Substitutions in a minibinder against a DUF1579 domain

The binder covers a stretch of β-strands and adjoining loops on its target, a DUF1579 domain-containing protein from an Acidobacteriota bacterium. This surface mixes hydrophobic side chains with polar and charged ones.

Target sequence: MNSTRARICRFLCLILVLGVCTQGSGQQDTANAPLRLLDHLAGKWAMTGTLGGKPTTHDVEAEWILNREYLHLHEVSRKKKANGAPVYEAIVFIGWDPKAQQFACLWLDSTEAWDFTAHGIMRGKPIGTSIPLVFTVSPSEAFHTTFIYQENNKTWRLLIEDVTNGKSNRFADVRLTPLL

Starting binder: MKYYEIVKSVRVPLPTDNAEDINKAYEQAKALVRADERFKNIKDDDFFAYLAFDDGKLYIDIEVDEKVEE

Here is the predicted structure of the unmutated complex.
């Protein structure tokens, strides 16, 4: 006979907890836009366009890992070397840093495998539905890598600008389209 | 064969990379695109915004491209 008030009290406490969770959930929802943008990158993609002035096709698979802390991309060129290895391969981790309010990215590939320092972490703040990631190689050289989402067709564009001595050169311009 | 051509490009100075300056520069860049009569009604989804660096300075760039068939 005495548990009805306790159940009502727990229900009301649950409502108050949900109210607090709703307040925290509201803050989480306000903070979730960058994660929702990254979530659009998850999946399997054909990457086509130009890289270093040459037509290229890479396969990309992106998935959330480590309790959705990071989006993991595996990018593999379809073109092979004489020994059968891919001409290009990358493993990329992208996350959102809520403290700094910016994306952070570790890009490991077959050309720059050694940069595990904080210097090797690319960073950038969102611009609309664009994820800019800046990698500073030296005082005179940087790469500006941008993932740009188009919701109408659910595709991405990836632009890479090589900035050397203050002069920008477009190194990559590729589109990611869903694999069937 | 299909290619893409850039048919409009605008560049707006970005004083700092803080979020307020990014938002201001982004809105200014969008306004510059829409000042062109060809693009007065362009949707945000139909252009490409990115961070640019040139001559020691940061910018917000917006490109509009068109698919070209050959």
């Amino acid at each position: 006979m005495n548990s009805t008030r306790a159940r009502i009290c727990r229900f009301l406490c649950l409502i108050l907890v949900l109210g607090v969770c709703t307040q925290g959930s509201g803050q989480q929802d306000t903070a979730n836009a960058p994660l929702r943008l990254l979530d659009h990158l998850a999946g399997k993609w054909a990457m086509t366009g130009t890289l270093g002035g040459k037509p290229t096709t890479h396969d990309v698979e992106a998935e959330w890992i480590l309790n959705r802390e990071y989006l993991h991309l595996h990018e593999v060129s379809r073109k092979k070397k004489a020994n059968g290895a891919p001409v290009y391969e990358a493993i990329v981790f992208i996350g959102w840093d809520p403290k700094a309010q910016q994306f952070a990215c570790l890009w490991l590939d077959s050309t720059e495998a050694w940069d595990f320092t904080a210097h090797g972490i690319m960073r950038g703040k969102p611009i609309g539905t664009s994820i800019p990631l800046v990698f500073t190689v030296s005082p005179s050289e940087a790469f500006h890598t941008t993932f740009i989402y188009q919701e109408n067709n659910k595709t991405w564009r990836l632009l890479i600008e090589d900035v050397t001595n203050g002069k920008s050169n477009r190194f990559a311009d590729v589109r990611l389209t869903p694999l069937l | 064969m299909k290619y893409y051509e850039i048919v409009k490009s605008v560049r707006v100075p970005l004083p700092t990379d803080n979020a307020e300056d990014i938002n201001k520069a982004y809105e200014q860049a969008k306004a510059l695109v829409r000042a062109d009569e060809r693009f007065k009604n362009i949707k945000d989804d139909d252009f490409f915004a990115y961070l640019a660096f040139d001559d020691g300075k940061l910018y917000i760039d917006i490109e509009v491209d068109e698919k070209v068939e050959e």

All structures here are computed, and every verdict on binding comes from a predicted score for the interface, not from measurement. Residues numbered up to 70 are the binder's, and higher numbers are the target's. Each mutant is made from the running best and compared with it.

Problem 1. How does A19->S, in the binder's helix 1, compare with the starting design? Solution. It is a predicted gain and becomes the running best. Serine, like alanine, only grazes the target's K125, and the binder's D17 loses its salt bridge to that lysine. The contacts do not explain the improvement.

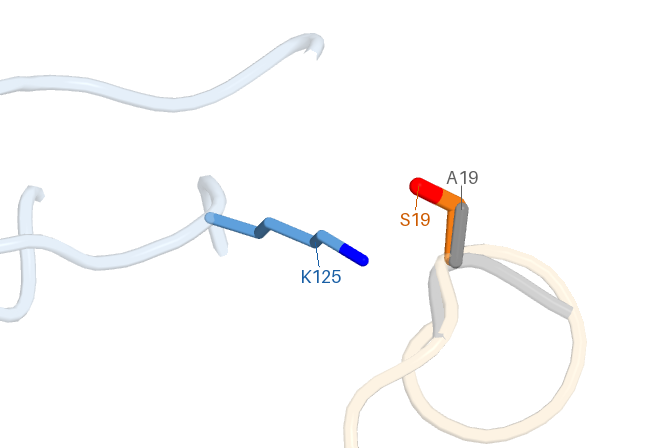
A19->S beside K125, with the old side chain gray, the new one orange and the target blue. Each close-up shows one of several predicted models, with close polar atoms joined by dashes; the discussion ignores those that don't recur across predictions.

Problem 2. What does D65->E do in strand 3? Solution. The score is about level, and D65 stays. Either acid forms salt bridges with the target's R157 and R175, which suggests that these flexible arginines can accommodate an extra methylene group.

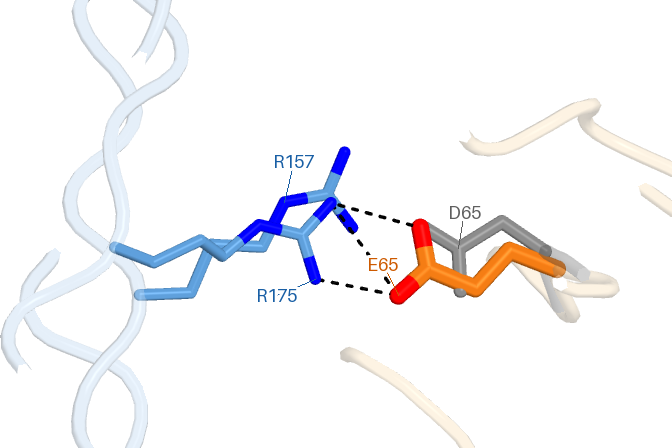
D65->E with the target's R157 and R175.

Problem 3. D45->R reverses a charge in a binder loop. What follows? Solution. A large predicted loss follows, and the mutant is dropped. Aspartate packs against the target's Q150, E151 and N152 and hydrogen-bonds with all three, largely through backbone atoms. Arginine keeps only E151, with which it forms a salt bridge, while D65 loses its bridge to R157. One new charge pair apparently cannot replace a short side chain's close-fitting hydrogen bonds.

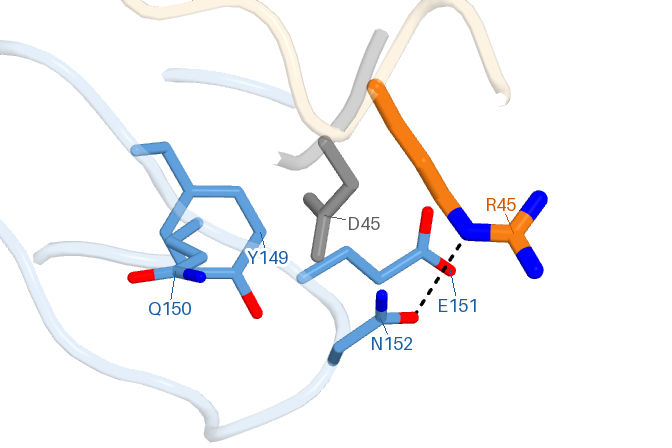
D45->R with the target's Y149, Q150, E151 and N152.

Problem 4. How does L58->D, in strand 3, fare? Solution. It is superior by the score and is carried forward. Leucine brushes the target's H144, whereas aspartate has no lasting contact with the target. The binder's L51 now packs against H144, so the benefit may be indirect, though these small changes leave the cause uncertain.

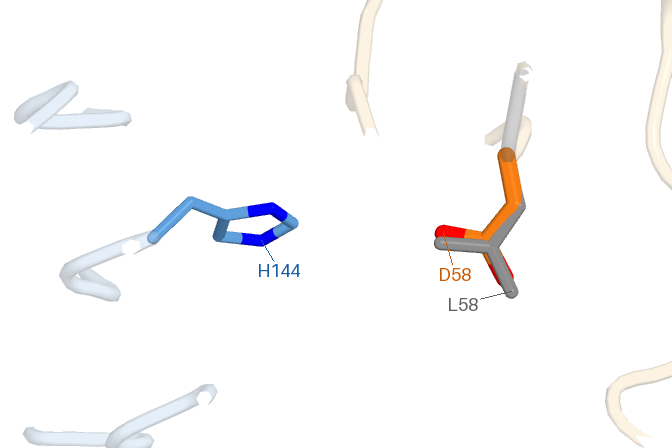
L58->D near the target's H144.

Problem 5. What comes of F53->V in strand 2? Solution. This substitution brings a predicted gain and joins the running best. Phenylalanine rests on the target's H144 and V163. Valine keeps V163, adds G166 and makes backbone hydrogen bonds with S168. The binder's G56 also gains a backbone bond to G166, and L51 trades H144 for I127 and P132. A smaller, strand-favoring residue probably lets the two backbones approach and pair.

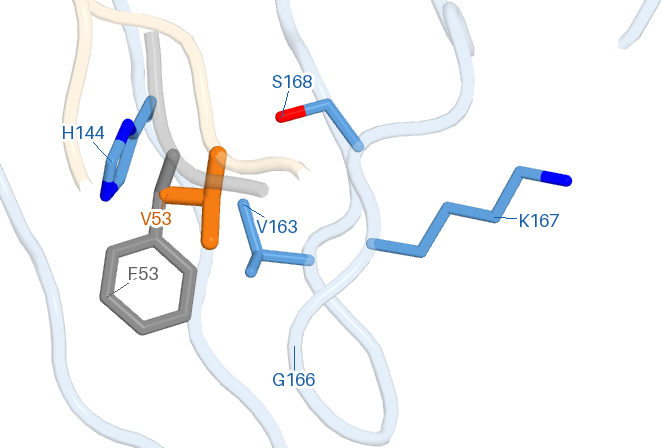
F53->V with the target's H144, V163, G166, K167 and S168.

Problem 6. Strand 2 receives F48->S. How does the mutant compare? Solution. It is far inferior by the score, so F48 remains. The ring lies against the target's I148, Q150 and R157, while serine retains packing only with I148 and hydrogen-bonds to Q150. Contacts made by the binder's D17, D45 and L51 also disappear. A hydroxyl seems a poor exchange for a broad nonpolar surface.

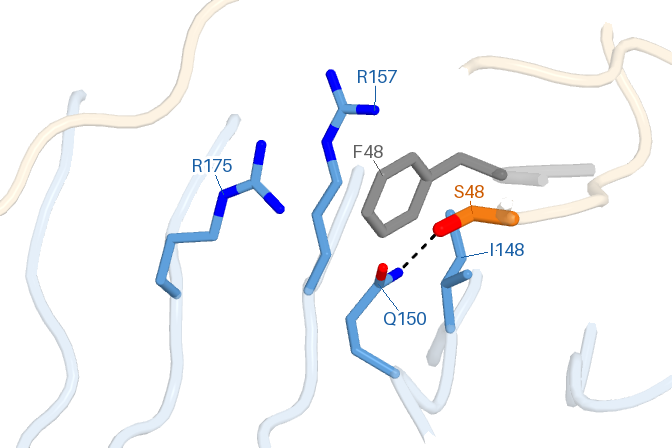
F48->S with the target's I148, Q150, R157 and R175.

Problem 7. What is the effect of Y4->E in strand 1? Solution. The predicted loss is large, and tyrosine is kept. Its packing against the target's R175 gives way to a salt bridge with the same residue. An aromatic face may suit this arginine better because exposed charge pairs compete with water, and the binder's D65 already supplies a counter-charge.

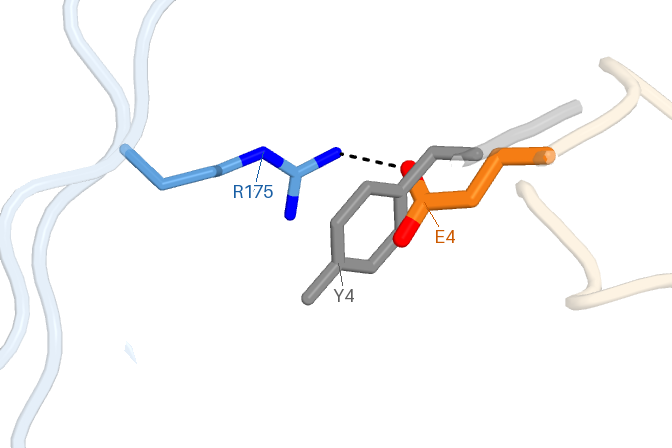
Y4->E beside the target's R175.

Problem 8. F47->Y adds a hydroxyl in the loop before strand 2. What happens? Solution. The mutant suffers a large predicted loss and is set aside. Phenylalanine has only a glancing contact with the target's I148, and tyrosine has no persistent one. Nearby, D45 loses its packing on Q150 and a hydrogen bond to N152, and L51 shifts from I127 toward H144. The hydroxyl may disturb how the binder positions this loop.

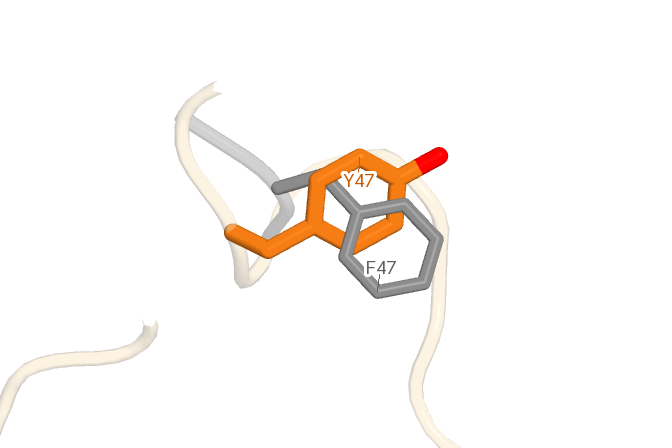
F47->Y, with no target residue close enough to be drawn.

Problem 9. Where does A52->K, in strand 2, stand against the running best? Solution. It is inferior by the score and is not adopted. Alanine just reaches the target's S168. Lysine packs on S168 and E161 and forms a salt bridge with E161, but it also comes close to the positive R170. L51 lets go of I127 and P132, and D45 loses a bond to N152. Repulsion and crowding plausibly outweigh the new bridge.

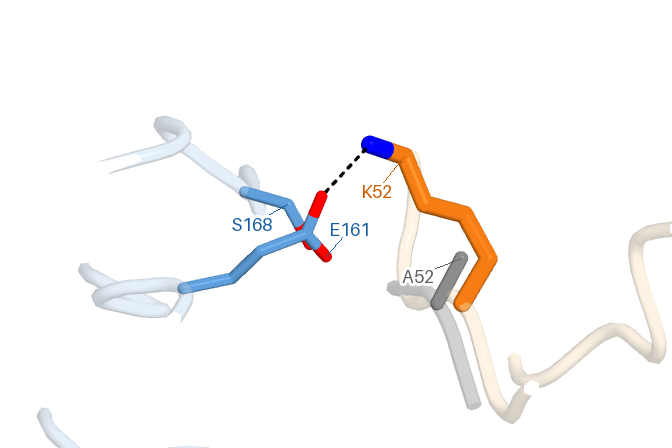
A52->K with the target's E161 and S168.

Problem 10. How does N18->M, in the loop before helix 1, perform? Solution. A large predicted loss rules it out. Asparagine makes only marginal contact with the target's K125, and methionine holds no steady contact. However, the binder's D17 loses its backbone hydrogen bond to K125, I22 stops packing there, and Y4 leaves R175. Asparagine often caps helices, so it may shape this part of the binder.

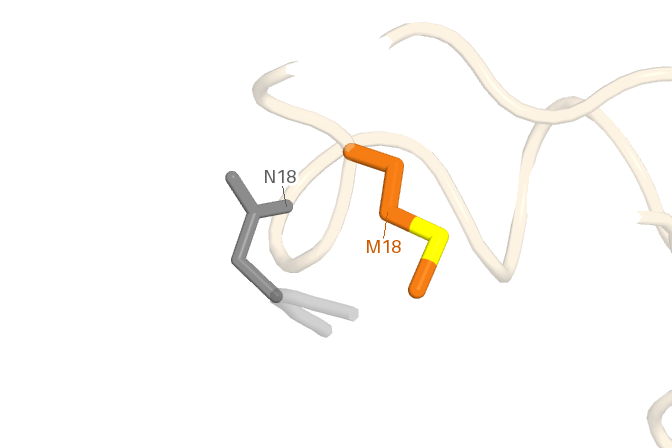
N18->M, with the old binder laid onto the new pose and no target residue near enough to draw.

Problem 11. What does L51->M change in strand 2? Solution. The prediction is essentially unchanged, and leucine stays. It packs against the target's I127 and P132, whereas methionine only skims I127 and H144. That packing appears dispensable, at least when another hydrophobic residue takes the position.

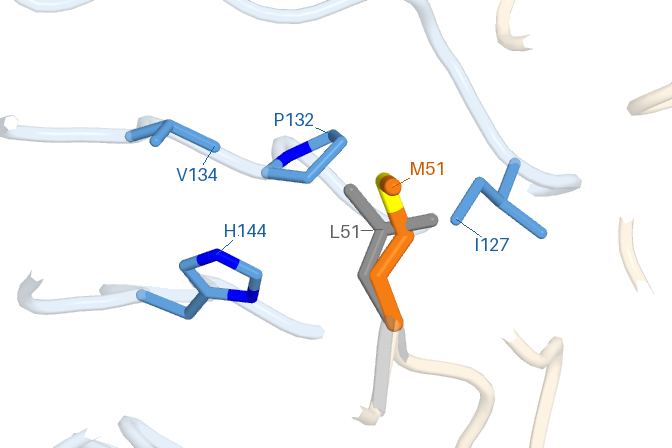
L51->M with the target's I127, P132, V134 and H144.

Problem 12. What results from I6->K in strand 1? Solution. The mutant roughly ties with the running best, which stands. Isoleucine sits at the fringe of the target's R170, and lysine makes no consistent contact. There seems to be little interaction here to lose.

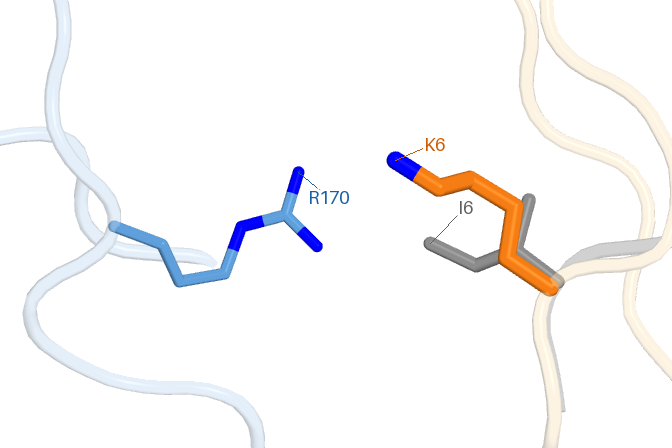
I6->K near the target's R170.

Problem 13. How does N18->V, in the loop before helix 1, fare? Solution. By the score it is far inferior, and it is discarded. No reliable bound arrangement is predicted, so its contacts cannot be compared with asparagine's faint touch on the target's K125. Like methionine, valine lacks a polar side chain that could support the loop, a possible reason for both results.

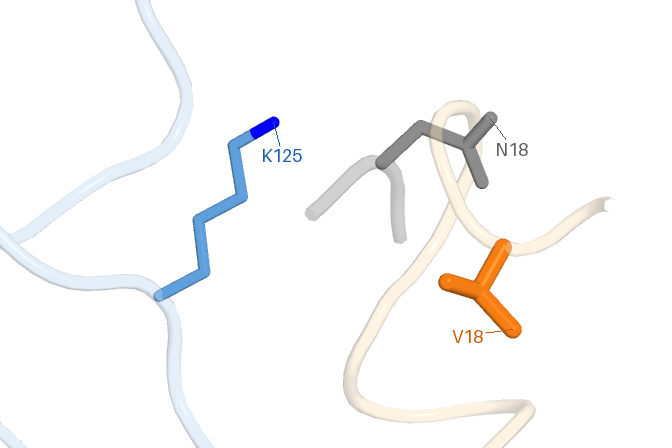
N18->V laid onto the earlier design's pose, with the target's K125.

Problem 14. What is the outcome of F48->I in strand 2? Solution. It is a predicted loss, though milder than with serine, and phenylalanine is retained. Isoleucine still packs on the target's I148 and R157 but misses Q150, and D45 loses contacts with Q150, E151 and N152. Hydrophobic bulk apparently does part of the job, with the broad ring doing more.

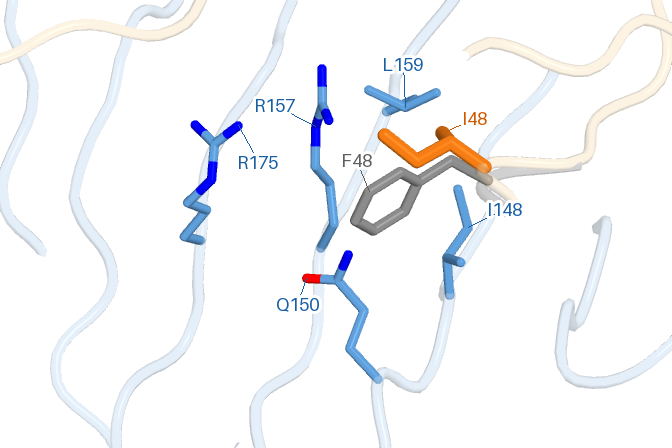
F48->I with the target's I148, Q150, R157, L159 and R175.

Problem 15. Helix 1 receives Y26->H. With what result? Solution. There is no clear predicted gain or loss, so Y26 stays. Tyrosine covers the target's I127 and G128, and histidine covers I127 alone. A smaller ring appears sufficient.

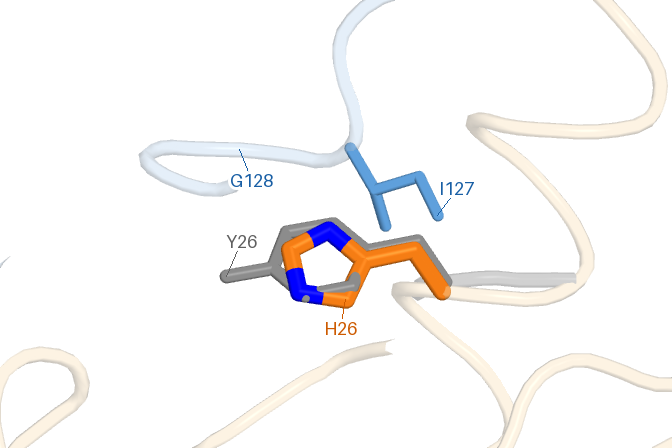
Y26->H with the target's I127 and G128.

Problem 16. How does D46->E, in the loop before strand 2, compare? Solution. The two designs score about the same, and aspartate remains. Its hydrogen bond to the target's Q150 is replaced by light contact with Q150 and N152, while D45 loses hydrogen bonds to E151 and N152. The contacts do not explain why this costs so little, but not every bond in the loop appears essential.

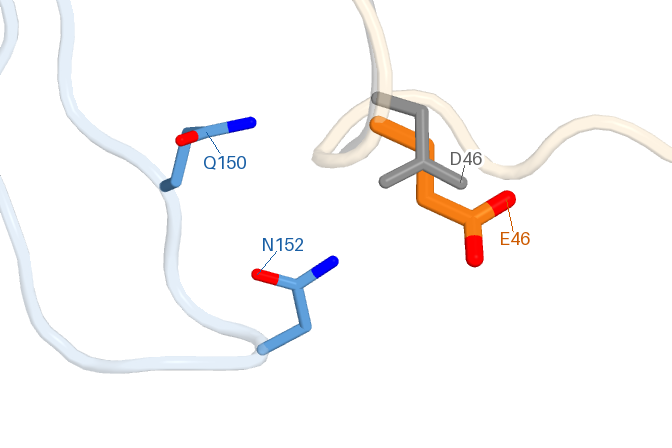
D46->E with the target's Q150 and N152.

Problem 17. What does N18->W do in the loop before helix 1? Solution. It produces a large predicted loss and is not kept. Tryptophan gives up asparagine's slight contact with the target's K125 and finds no stable replacement, while D17 and I22 lose their hold on that lysine. Flexible, branched and aromatic hydrophobic residues all fare poorly here, consistent with a structural role for asparagine.

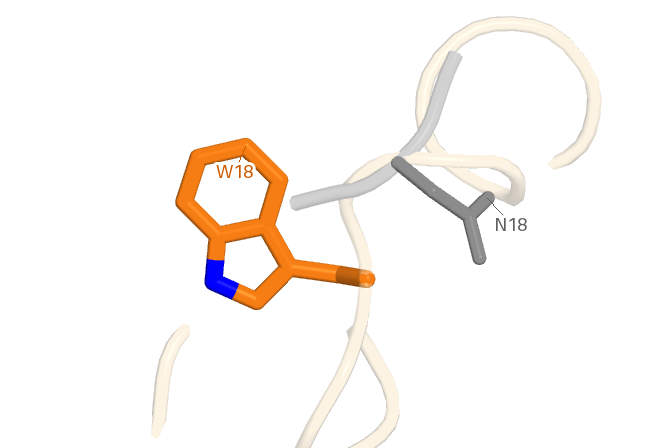
N18->W, with the old binder laid onto the new pose and no target residue within drawing range.

The overall best is the mutant from Problem 5, carrying A19->S, L58->D and F53->V. It is far superior to the start by the score, and its interface is predicted with confidence.

Final binder: MKYYEIVKSVRVPLPTDNSEDINKAYEQAKALVRADERFKNIKDDDFFAYLAVDDGKDYIDIEVDEKVEE

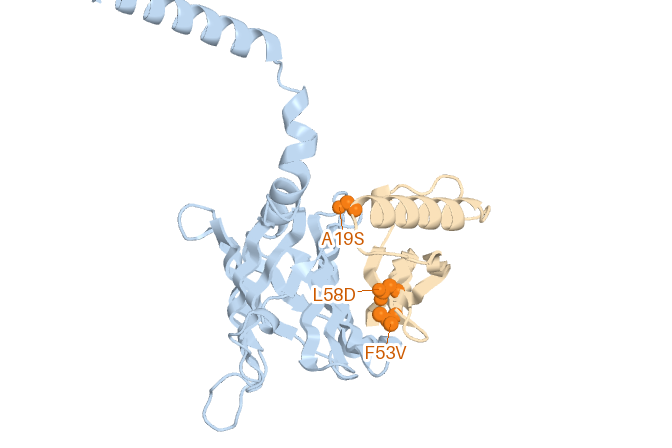
The final complex, with the target pale blue, the binder pale orange and the side chains that differ from the start as orange spheres.

The predictions favor a binder that presents aromatic faces at two places: F48 against the target's I148, Q150 and R157, and Y4 against R175. They favor the short acid D45 beside the target's Q150 to N152, and a compact valine at 53, with backbone pairing at the target's G166 and S168. The binder's E63 and D65 meet the target's R157, R170 and R175, and either acid serves at 65. Y50 packs on T146, L159 and E161 in the model, but its importance is untested.

The predictions also favor S19, D58, N18 and F47, although these make little direct contact, and they tolerate the substitutions tried at binder positions 6, 26, 46 and 51. They argue against hydrophobic residues at 18, tyrosine at 47 and smaller side chains at 48. Above all, a new salt bridge is no guarantee: those formed from positions 4, 45 and 52 each come with lost packing or hydrogen bonds and a predicted loss.